# Fitting a minibinder to phospholipase A2

The surface this binder covers on phospholipase A2, from Sarcopterygii, combines a helix bearing exposed aromatic side chains with loops that offer hydrophobic patches, backbone groups and positive charges. All structures and binding effects described here are computed, and none has been measured.

The target sequence: MKLLTCLATIYVLAVAMVHGNMFQYGSMIYVTTRRNILTDYNSYGCYCGTSGRGQPIDATDRCCQKHDCCYERLIAQGCKPKTETYKFHLKQGGISCIASTRKRCEKLICCDLAAALCFRRASKSYKKSNHYYSSSKCTGTKPQC

The starting binder, 63 residues long: MEEYKKQLESMKETNEKLKEAGVPKETRQTLGFGKEEMMQLIKEAEGITDDSEAEKKMNELFD

Folding the sequences together gives this model.
């Protein structure tokens, strides 16, 4: 139990540093879907969370595959998701992903917003049974970005 | 260390916007981080080593 607790703490720190905007992303997901990033999407399918291989298993999983691609494009431009922070504005009319040219890496908000809206569009086909999906079942050719 | 402070400040700003939008405290506490994750973020960002102090700060953060 102590070893498992230590591993969980280390994992939590690593997850928190993977996306410097995790709370903002989770907030967008909640506002757009009324679902929770941790209890509904983390470890969903083959792309939501820790795995990134094979064919996405449904529309929700495709949202995560596209989100991964969006991050990859910004990383290729020199952005560092672990340390970049963005602000989002929750106003009447929704959330906006406008970013200035001086703050190129704030465009991570656009990746996160696109994913949240994608999850909303895919909501009718979301399946609880695909949460905690076994990575061994993730087969087939990984889609190109 | 500096990255944790930026992350905490960004989270505080987002929390205030959700609060103004009427999102309940207990919902806001679950977005993006679990309890252990939040306590560790606060401890790193605030330089706190005492778990009791960090838990108090965590609970107050969403008030």
């Amino acid at each position: 139990m102590k070893l498992l607790t230590c591993l969980a703490t280390i994992y939590v720190l690593a997850v928190a540093m993977v996306h410097g905007n995790m709370f903002q992303y989770g907030s967008m997901i909640y506002v757009t879907t009324r679902r929770n990033i941790l209890t509904d999407y983390n470890s969903y399918g083959c792309y939501c969370g820790t795995s990134g291989r094979g064919q996405p298993i449904d529309a929700t999983d495709r949202c995560c595959q596209k989100h991964d691609c969006c991050y990859e494009r910004l990383i290729a431009q020199g952005c560092k998701p672990k340390t970049e922070t963005y602000k989002f504005h929750l106003k009447q009319g929704g959330i906006s992903c406008i970013a200035s040219t001086r703050k190129r890496c704030e465009k991570l908000i656009c990746c996160d917003l696109a994913a949240a809206l994608c999850f909303r569009r895919a909501s009718k086909s979301y399946k609880k049974s695909n949460h905690y999906y076994s990575s061994s079942k993730c087969t087939g050719t990984k889609p190109q970005c | 260390m500096e990255e944790y402070k930026k992350q905490l400040e960004s989270m505080k700003e987002t929390n205030e916007k959700l609060k103004e939008a009427g999102v309940p405290k207990e919902t806001r506490q679950t977005l993006g981080f679990g309890k252990e994750e939040m306590m560790q973020l606060i401890k790193e960002a605030e330089g706190i080593t005492d778990d009791s102090e960090a838990e108090k700060k965590m609970n107050e953060l969403f008030d």

The binder's first helix lies across target F23 and Q24 and reaches the loop around K87, while its second helix meets target Y30 and N36. Each variant makes one or more substitutions in the template, meaning the best binder so far, and is compared with it.

## 1. What do M11A and L18M do together?

Computed binding goes down, so the starting design remains the template. Binder M11 and L18 both rest against target F23, and L18 also reaches S27 and L90. The variant cannot be placed with confidence. Shortening one side chain and making the other more flexible may loosen the cover over F23, but their effects cannot be separated.

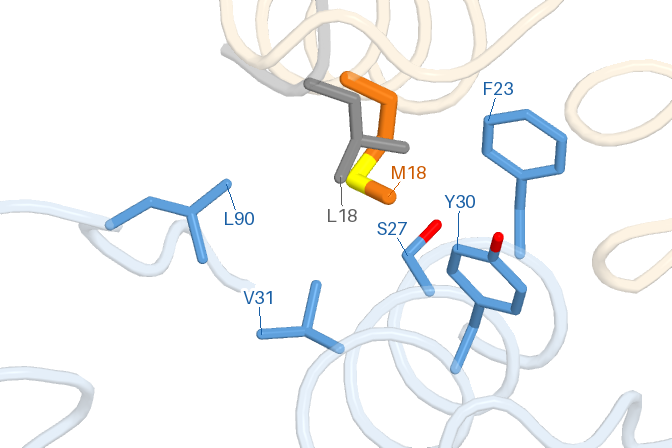
L18M, with the old side chain in gray, the new one in orange, and target F23, S27 and L90 among the residues in blue. In every panel, a dashed line is a polar contact in that particular model; some don't hold up in repeat predictions, and the text doesn't count them.

## 2. How does the charge reversal K17E fare?

It ranks higher and becomes the template. The lysine only grazes target F88, H89 and L90. Glutamate lies against H89 and L90, hydrogen bonding to H89 and to the L90 backbone, which suggests that this loop suits a hydrogen bond acceptor. Binder Q7 also gains a hydrogen bond to the backbone of target H19.

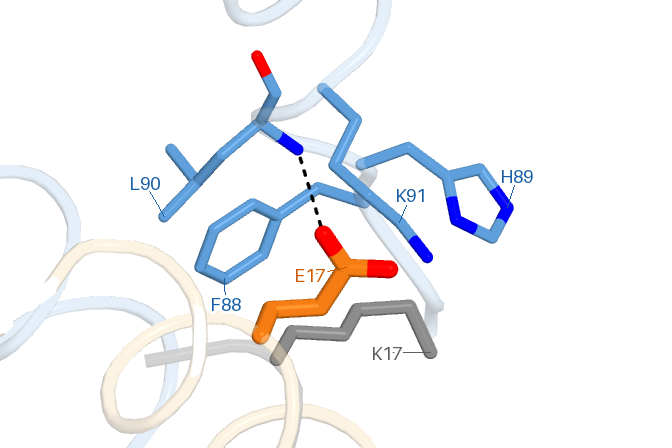
K17E beside target F88, H89, L90 and K91.

## 3. What comes of combining E3D, S10A and M11I?

The predicted effect is positive, and all three are carried forward. Binder I11 keeps methionine's contact with target F23 and adds G20. A10 sits against target T85, giving up serine's hydrogen bonds to Q24 and the Y86 backbone, while binder T14 picks up a bond to Q24. The shorter D3 lets go of target T83. Closer packing may outweigh the losses, though this variant cannot single out one substitution.

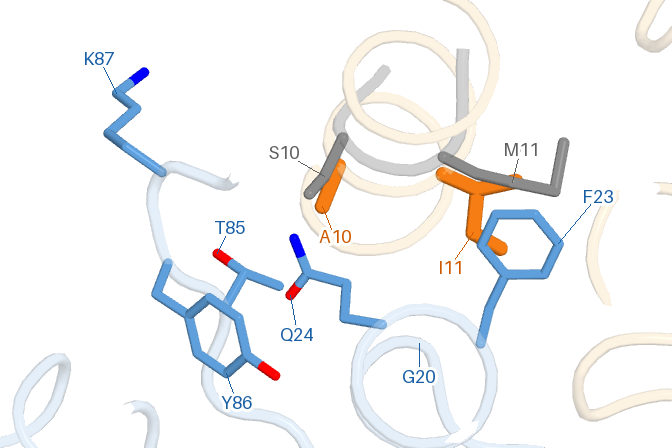
S10A and M11I with target G20, F23, Q24 and T85.

## 4. Does T27V make a difference?

Predicted binding is essentially unchanged, and the template keeps threonine. Both side chains, in the second helix, lean on target Y30. They are similar in shape, so the hydroxyl appears to contribute little.

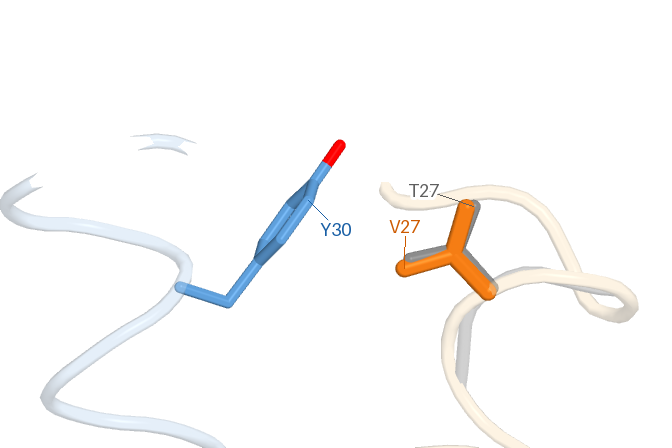
T27V next to target Y30.

## 5. What happens with L31F?

The variant ranks far lower and is dropped. In this binder loop, phenylalanine touches the same target residues as leucine: F23, G26, S27 and Y30. However, the binder shifts, and its Q7, A10 and E17 each lose a contact. The larger ring probably fits only by displacing the first helix.

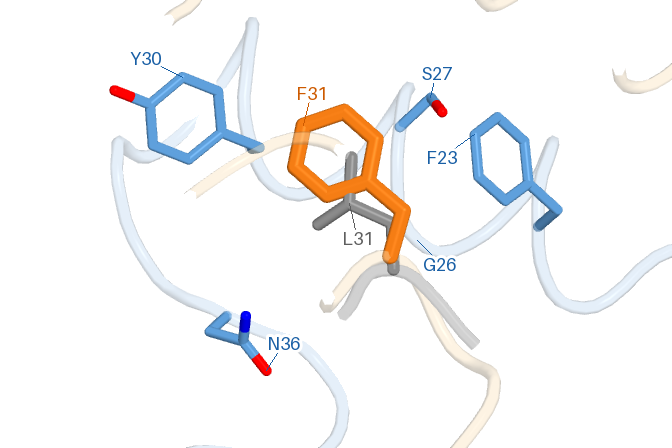
L31F among target F23, G26, S27 and Y30.

## 6. How do A10K, T30F and E36Y work as a set?

Computed binding goes down sharply, and none is kept. Binder K10 still meets target T85. F30 retains the backbone hydrogen bond to target N36 but lacks the one made by threonine's hydroxyl. Binder position 36 has no stable contact before or after. The salt bridge from binder E13 to target K87 also disappears, so lost polar contacts may be part of the cost.

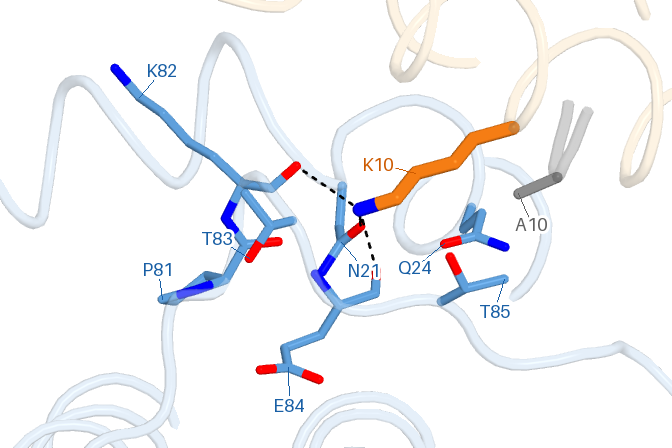
A10K near target N21, Q24, T83 and T85.

## 7. What is the effect of E13L?

It is predicted to weaken binding greatly, so E13 stays. This first-helix glutamate pairs with target K87, a salt bridge that leucine cannot form. The variant has no reliable placement, but the missing charge is a likely explanation.

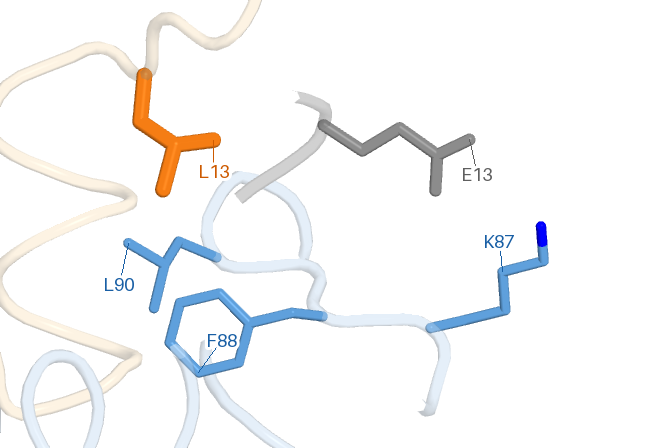
E13L, overlaid on the earlier design's pose, with target K87, F88 and L90.

## 8. Where does A21I rank?

It ranks lower, leaving the template as it is. Near the end of the first helix, alanine hardly reaches target L90, whereas isoleucine packs against it. Other contacts rearrange: binder D3 and Q7 gain some, but the hydrogen bonds from Q7 to the target G20 backbone and from T14 to target Q24 are lost. The local gain may come at the expense of the helix's overall seating.

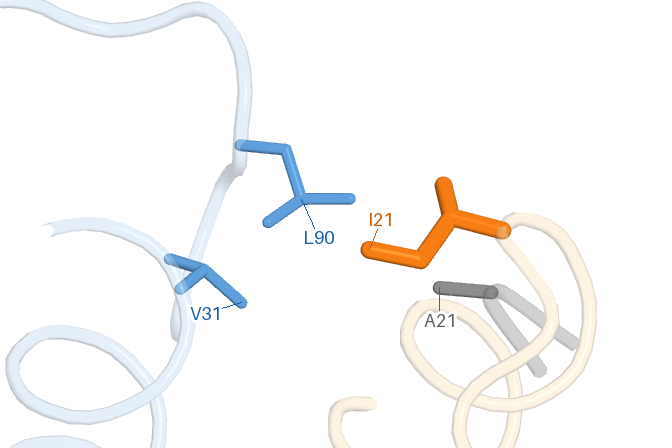
A21I beside target V31 and L90.

## 9. What follows from E17P, E37D and F62M?

The predicted effect is strongly negative, and the set is discarded. In the template, binder E17 bonds to target H89 and L90, E37 touches target V18, and F62 touches target F23. The new contacts are uncertain. Proline removes the carboxylate and tends to disrupt helices, making it a plausible cause, although the other two may contribute.

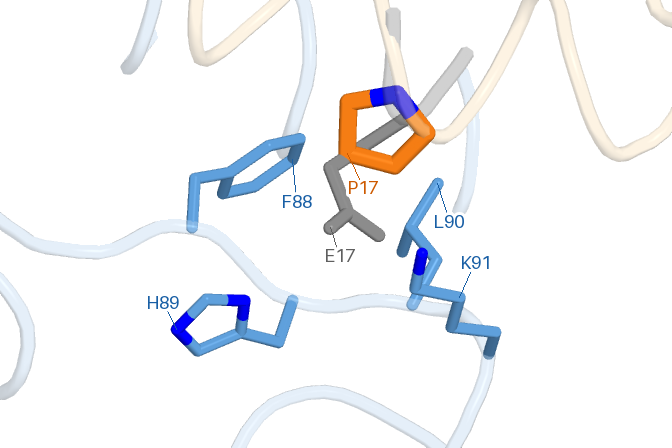
E17P, superimposed on the earlier design's pose, with target F88 through K91.

## 10. How does E17Y perform alongside T30F?

The pair ranks far lower and is not adopted. No dependable pose emerges. Both substitutions put an aromatic ring in place of a side chain that hydrogen bonds to the target, E17 at H89 and L90 and T30 at N36, so the binder probably loses polar anchors at separate sites.

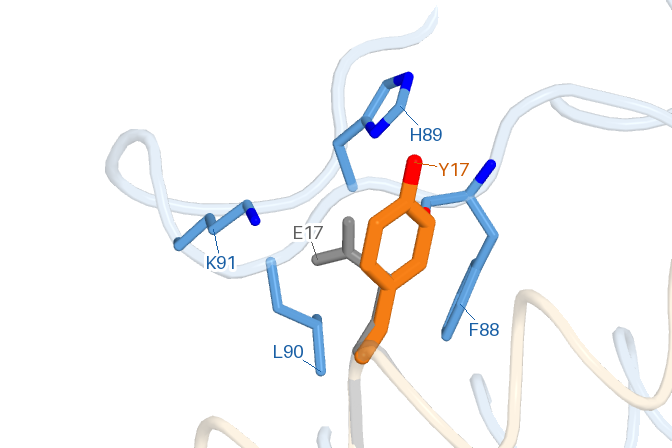
E17Y, laid onto the earlier design's pose, facing target F88 through K91.

## 11. What about K6L with L18F?

Computed binding falls steeply, and the template stands. In the first helix, K6 only brushes target T85, while L18 nestles against target F23 and S27. Phenylalanine may be too bulky there, but with two substitutions and an uncertain pose, that is tentative.

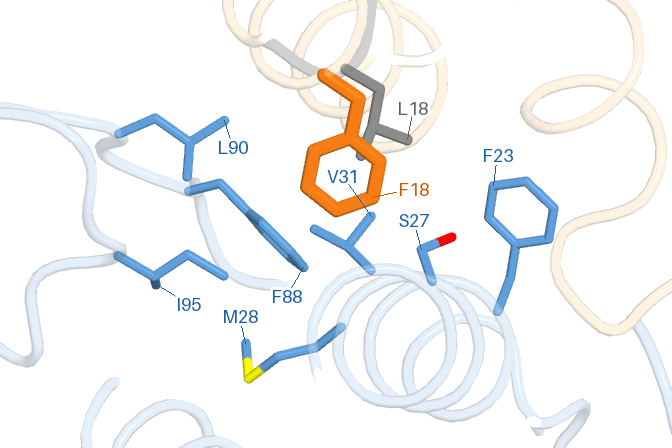
L18F with target F23, S27, V31 and L90.

## 12. What do T14L, V23F and F33M bring?

They are predicted to weaken binding considerably and are left behind. Binder L14 adds target L90 to its neighbors but cannot make threonine's hydrogen bond to Q24. In the binder's loops, the new phenylalanine at 23 reaches target V31 as well as Y30, while M33 keeps only M22 of the target residues that F33 covers (V18, H19, M22 and F23). The added packing apparently fails to offset the losses.

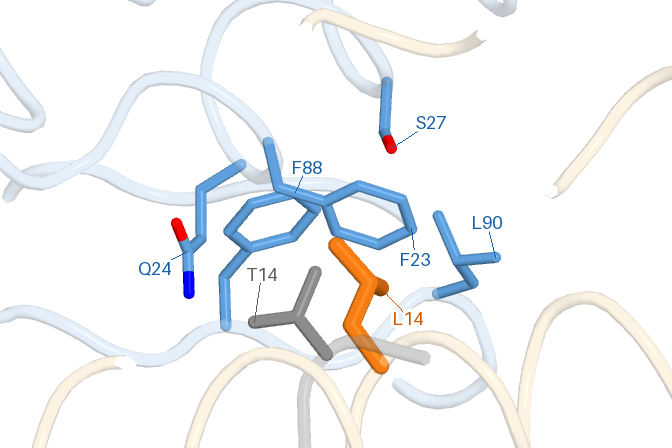
T14L amid target F23, Q24, F88 and L90.

## 13. How do A21Y and G34M change things?

Computed binding goes up, and both join the template. Where alanine scarcely meets target L90, tyrosine spans L90 and V31, linking the target's loop and helix. Binder loop position 34 only skims target L38, as either glycine or methionine. Tyrosine's reach may explain the contrast with isoleucine in variant 8, but it is never tested alone, and contacts also shift elsewhere.

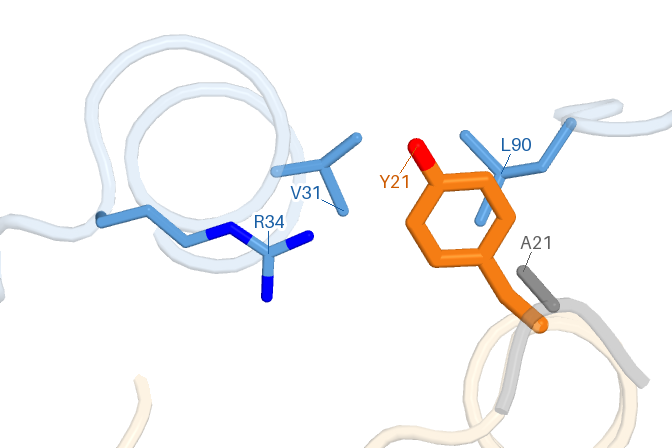
A21Y with target V31, R34 and L90.

## 14. What results from L18M plus E37L?

This variant ranks far lower, so neither is retained. Binder M18 keeps target S27 but trades F23 for V31. In the third helix, E37 lies along target A16, M17 and V18, whereas L37 meets V12, V15 and H19. Binder F33 and M38 both lose target V18. Poorer coverage of F23 and V18 could account for the drop.

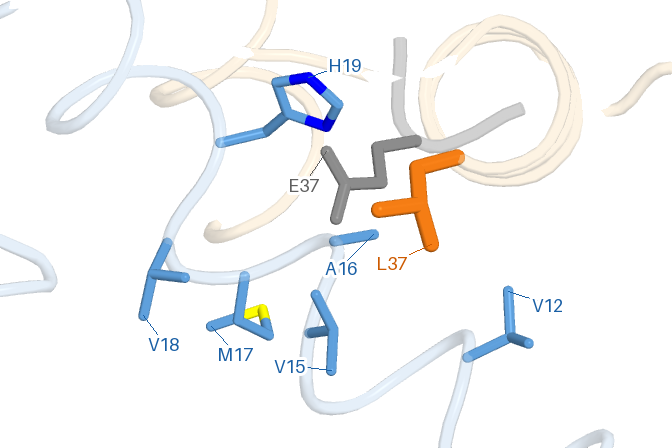
E37L near target V12 and V15 through H19.

## 15. Where do Y4F, A10L and L18Q lead?

The predicted effect is large and negative, and the template is unchanged. The original first-helix residues touch target M17 (Y4), T85 (A10), and F23 and S27 (L18). The variant's position is unresolved. Crowding at 10 and a polar amide in the hydrophobic contact at 18 are both possible causes.

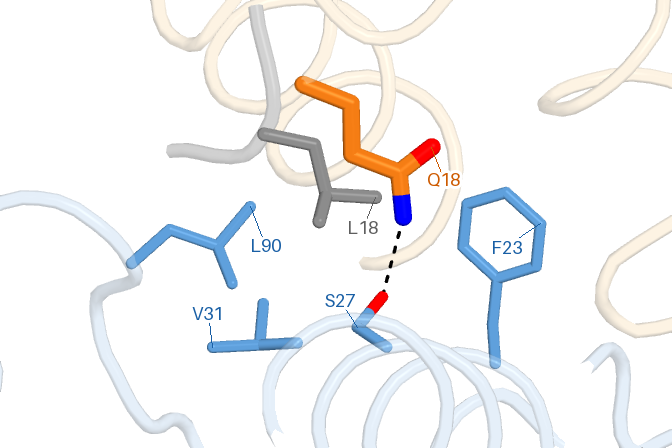
L18Q beside target F23, S27, V31 and L90.

## 16. Do K56R and L61I matter?

The ranking is about the same, and they are not taken up. Both are conservative changes in the fourth helix, where neither the old nor the new side chains make lasting contact with the target.

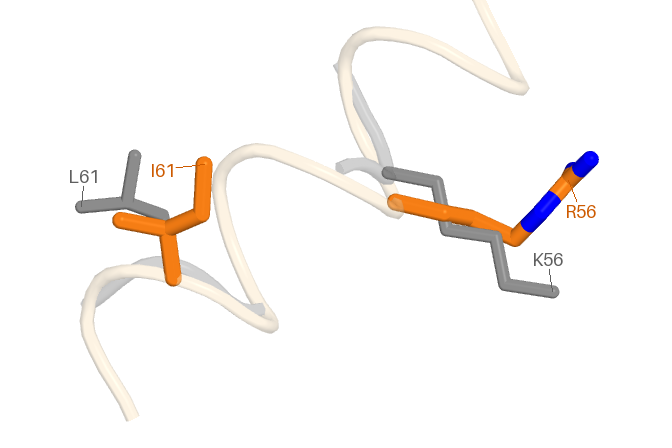
K56R and L61I, with no target residue near enough to draw.

## 17. What does L41N do?

It is predicted to weaken binding, so leucine remains. From the third helix, L41 presses against target M17 and V18, which asparagine barely reaches. A smaller, polar side chain seems poorly matched to this hydrophobic patch. Binder Y4 and E37 also lose contacts there, despite new hydrogen bonds from Q7 elsewhere.

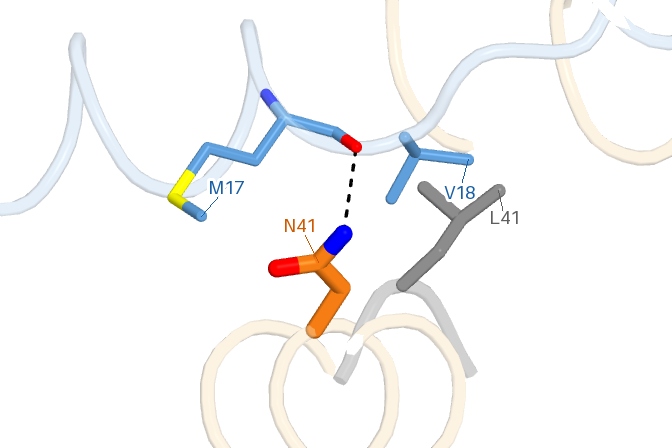
L41N with target M17 and V18, the old binder laid onto the new pose.

## 18. What if A10S restores the original serine?

Computed binding goes down, and alanine stays. Serine keeps the contact with target T85 and regains its hydrogen bond to Q24, but binder T14 loses its own bond to Q24 and I11 loses target G20. This isolates one part of variant 3 and suggests that S10 and T14 compete for the same partner.

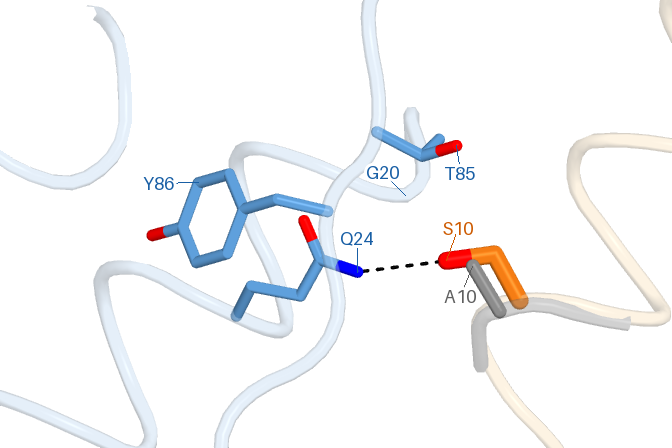
A10S with target G20, Q24, T85 and Y86.

## The resulting design

The best design is variant 13, which carries E3D, S10A, M11I, K17E, A21Y and G34M. It ranks far higher than the start, and its interface is predicted with confidence.

Its sequence: MEDYKKQLEAIKETNEELKEYGVPKETRQTLGFMKEEMMQLIKEAEGITDDSEAEKKMNELFD

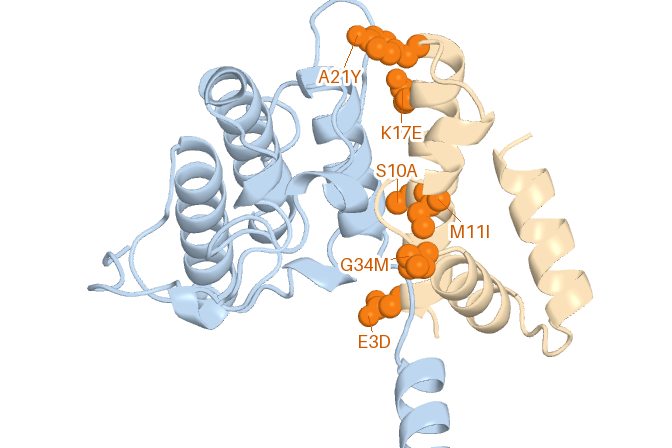
The final complex, with the target in pale blue, the binder in pale orange and side chains that differ from the start as orange spheres.

## What this target wants from a binder

The predictions favor a fitted hydrophobic cover over target F23, supplied by binder I11, L18, L31, F33 and F62. They also favor leucine at 41 against target M17 and V18. The best design bridges target V31 and L90 with Y21, though that benefit is seen only together with M34.

Around this core, the predictions favor specific polar partners: glutamate at 13 for target K87, and glutamate at 17 for target H89 and the L90 backbone. Threonines at 14 and 30 bond to target Q24 and N36, although they are only ever replaced in combinations. Position 10 does best as alanine, which appears to leave Q24 to T14.

The changes to avoid are an aromatic ring at 31, isoleucine at 21, a small polar residue at 41 and the loss of either glutamate. Every combination that replaces L18 also ranks lower. A new contact is worth judging by what it displaces, since several variants gain one locally while their predicted binding falls.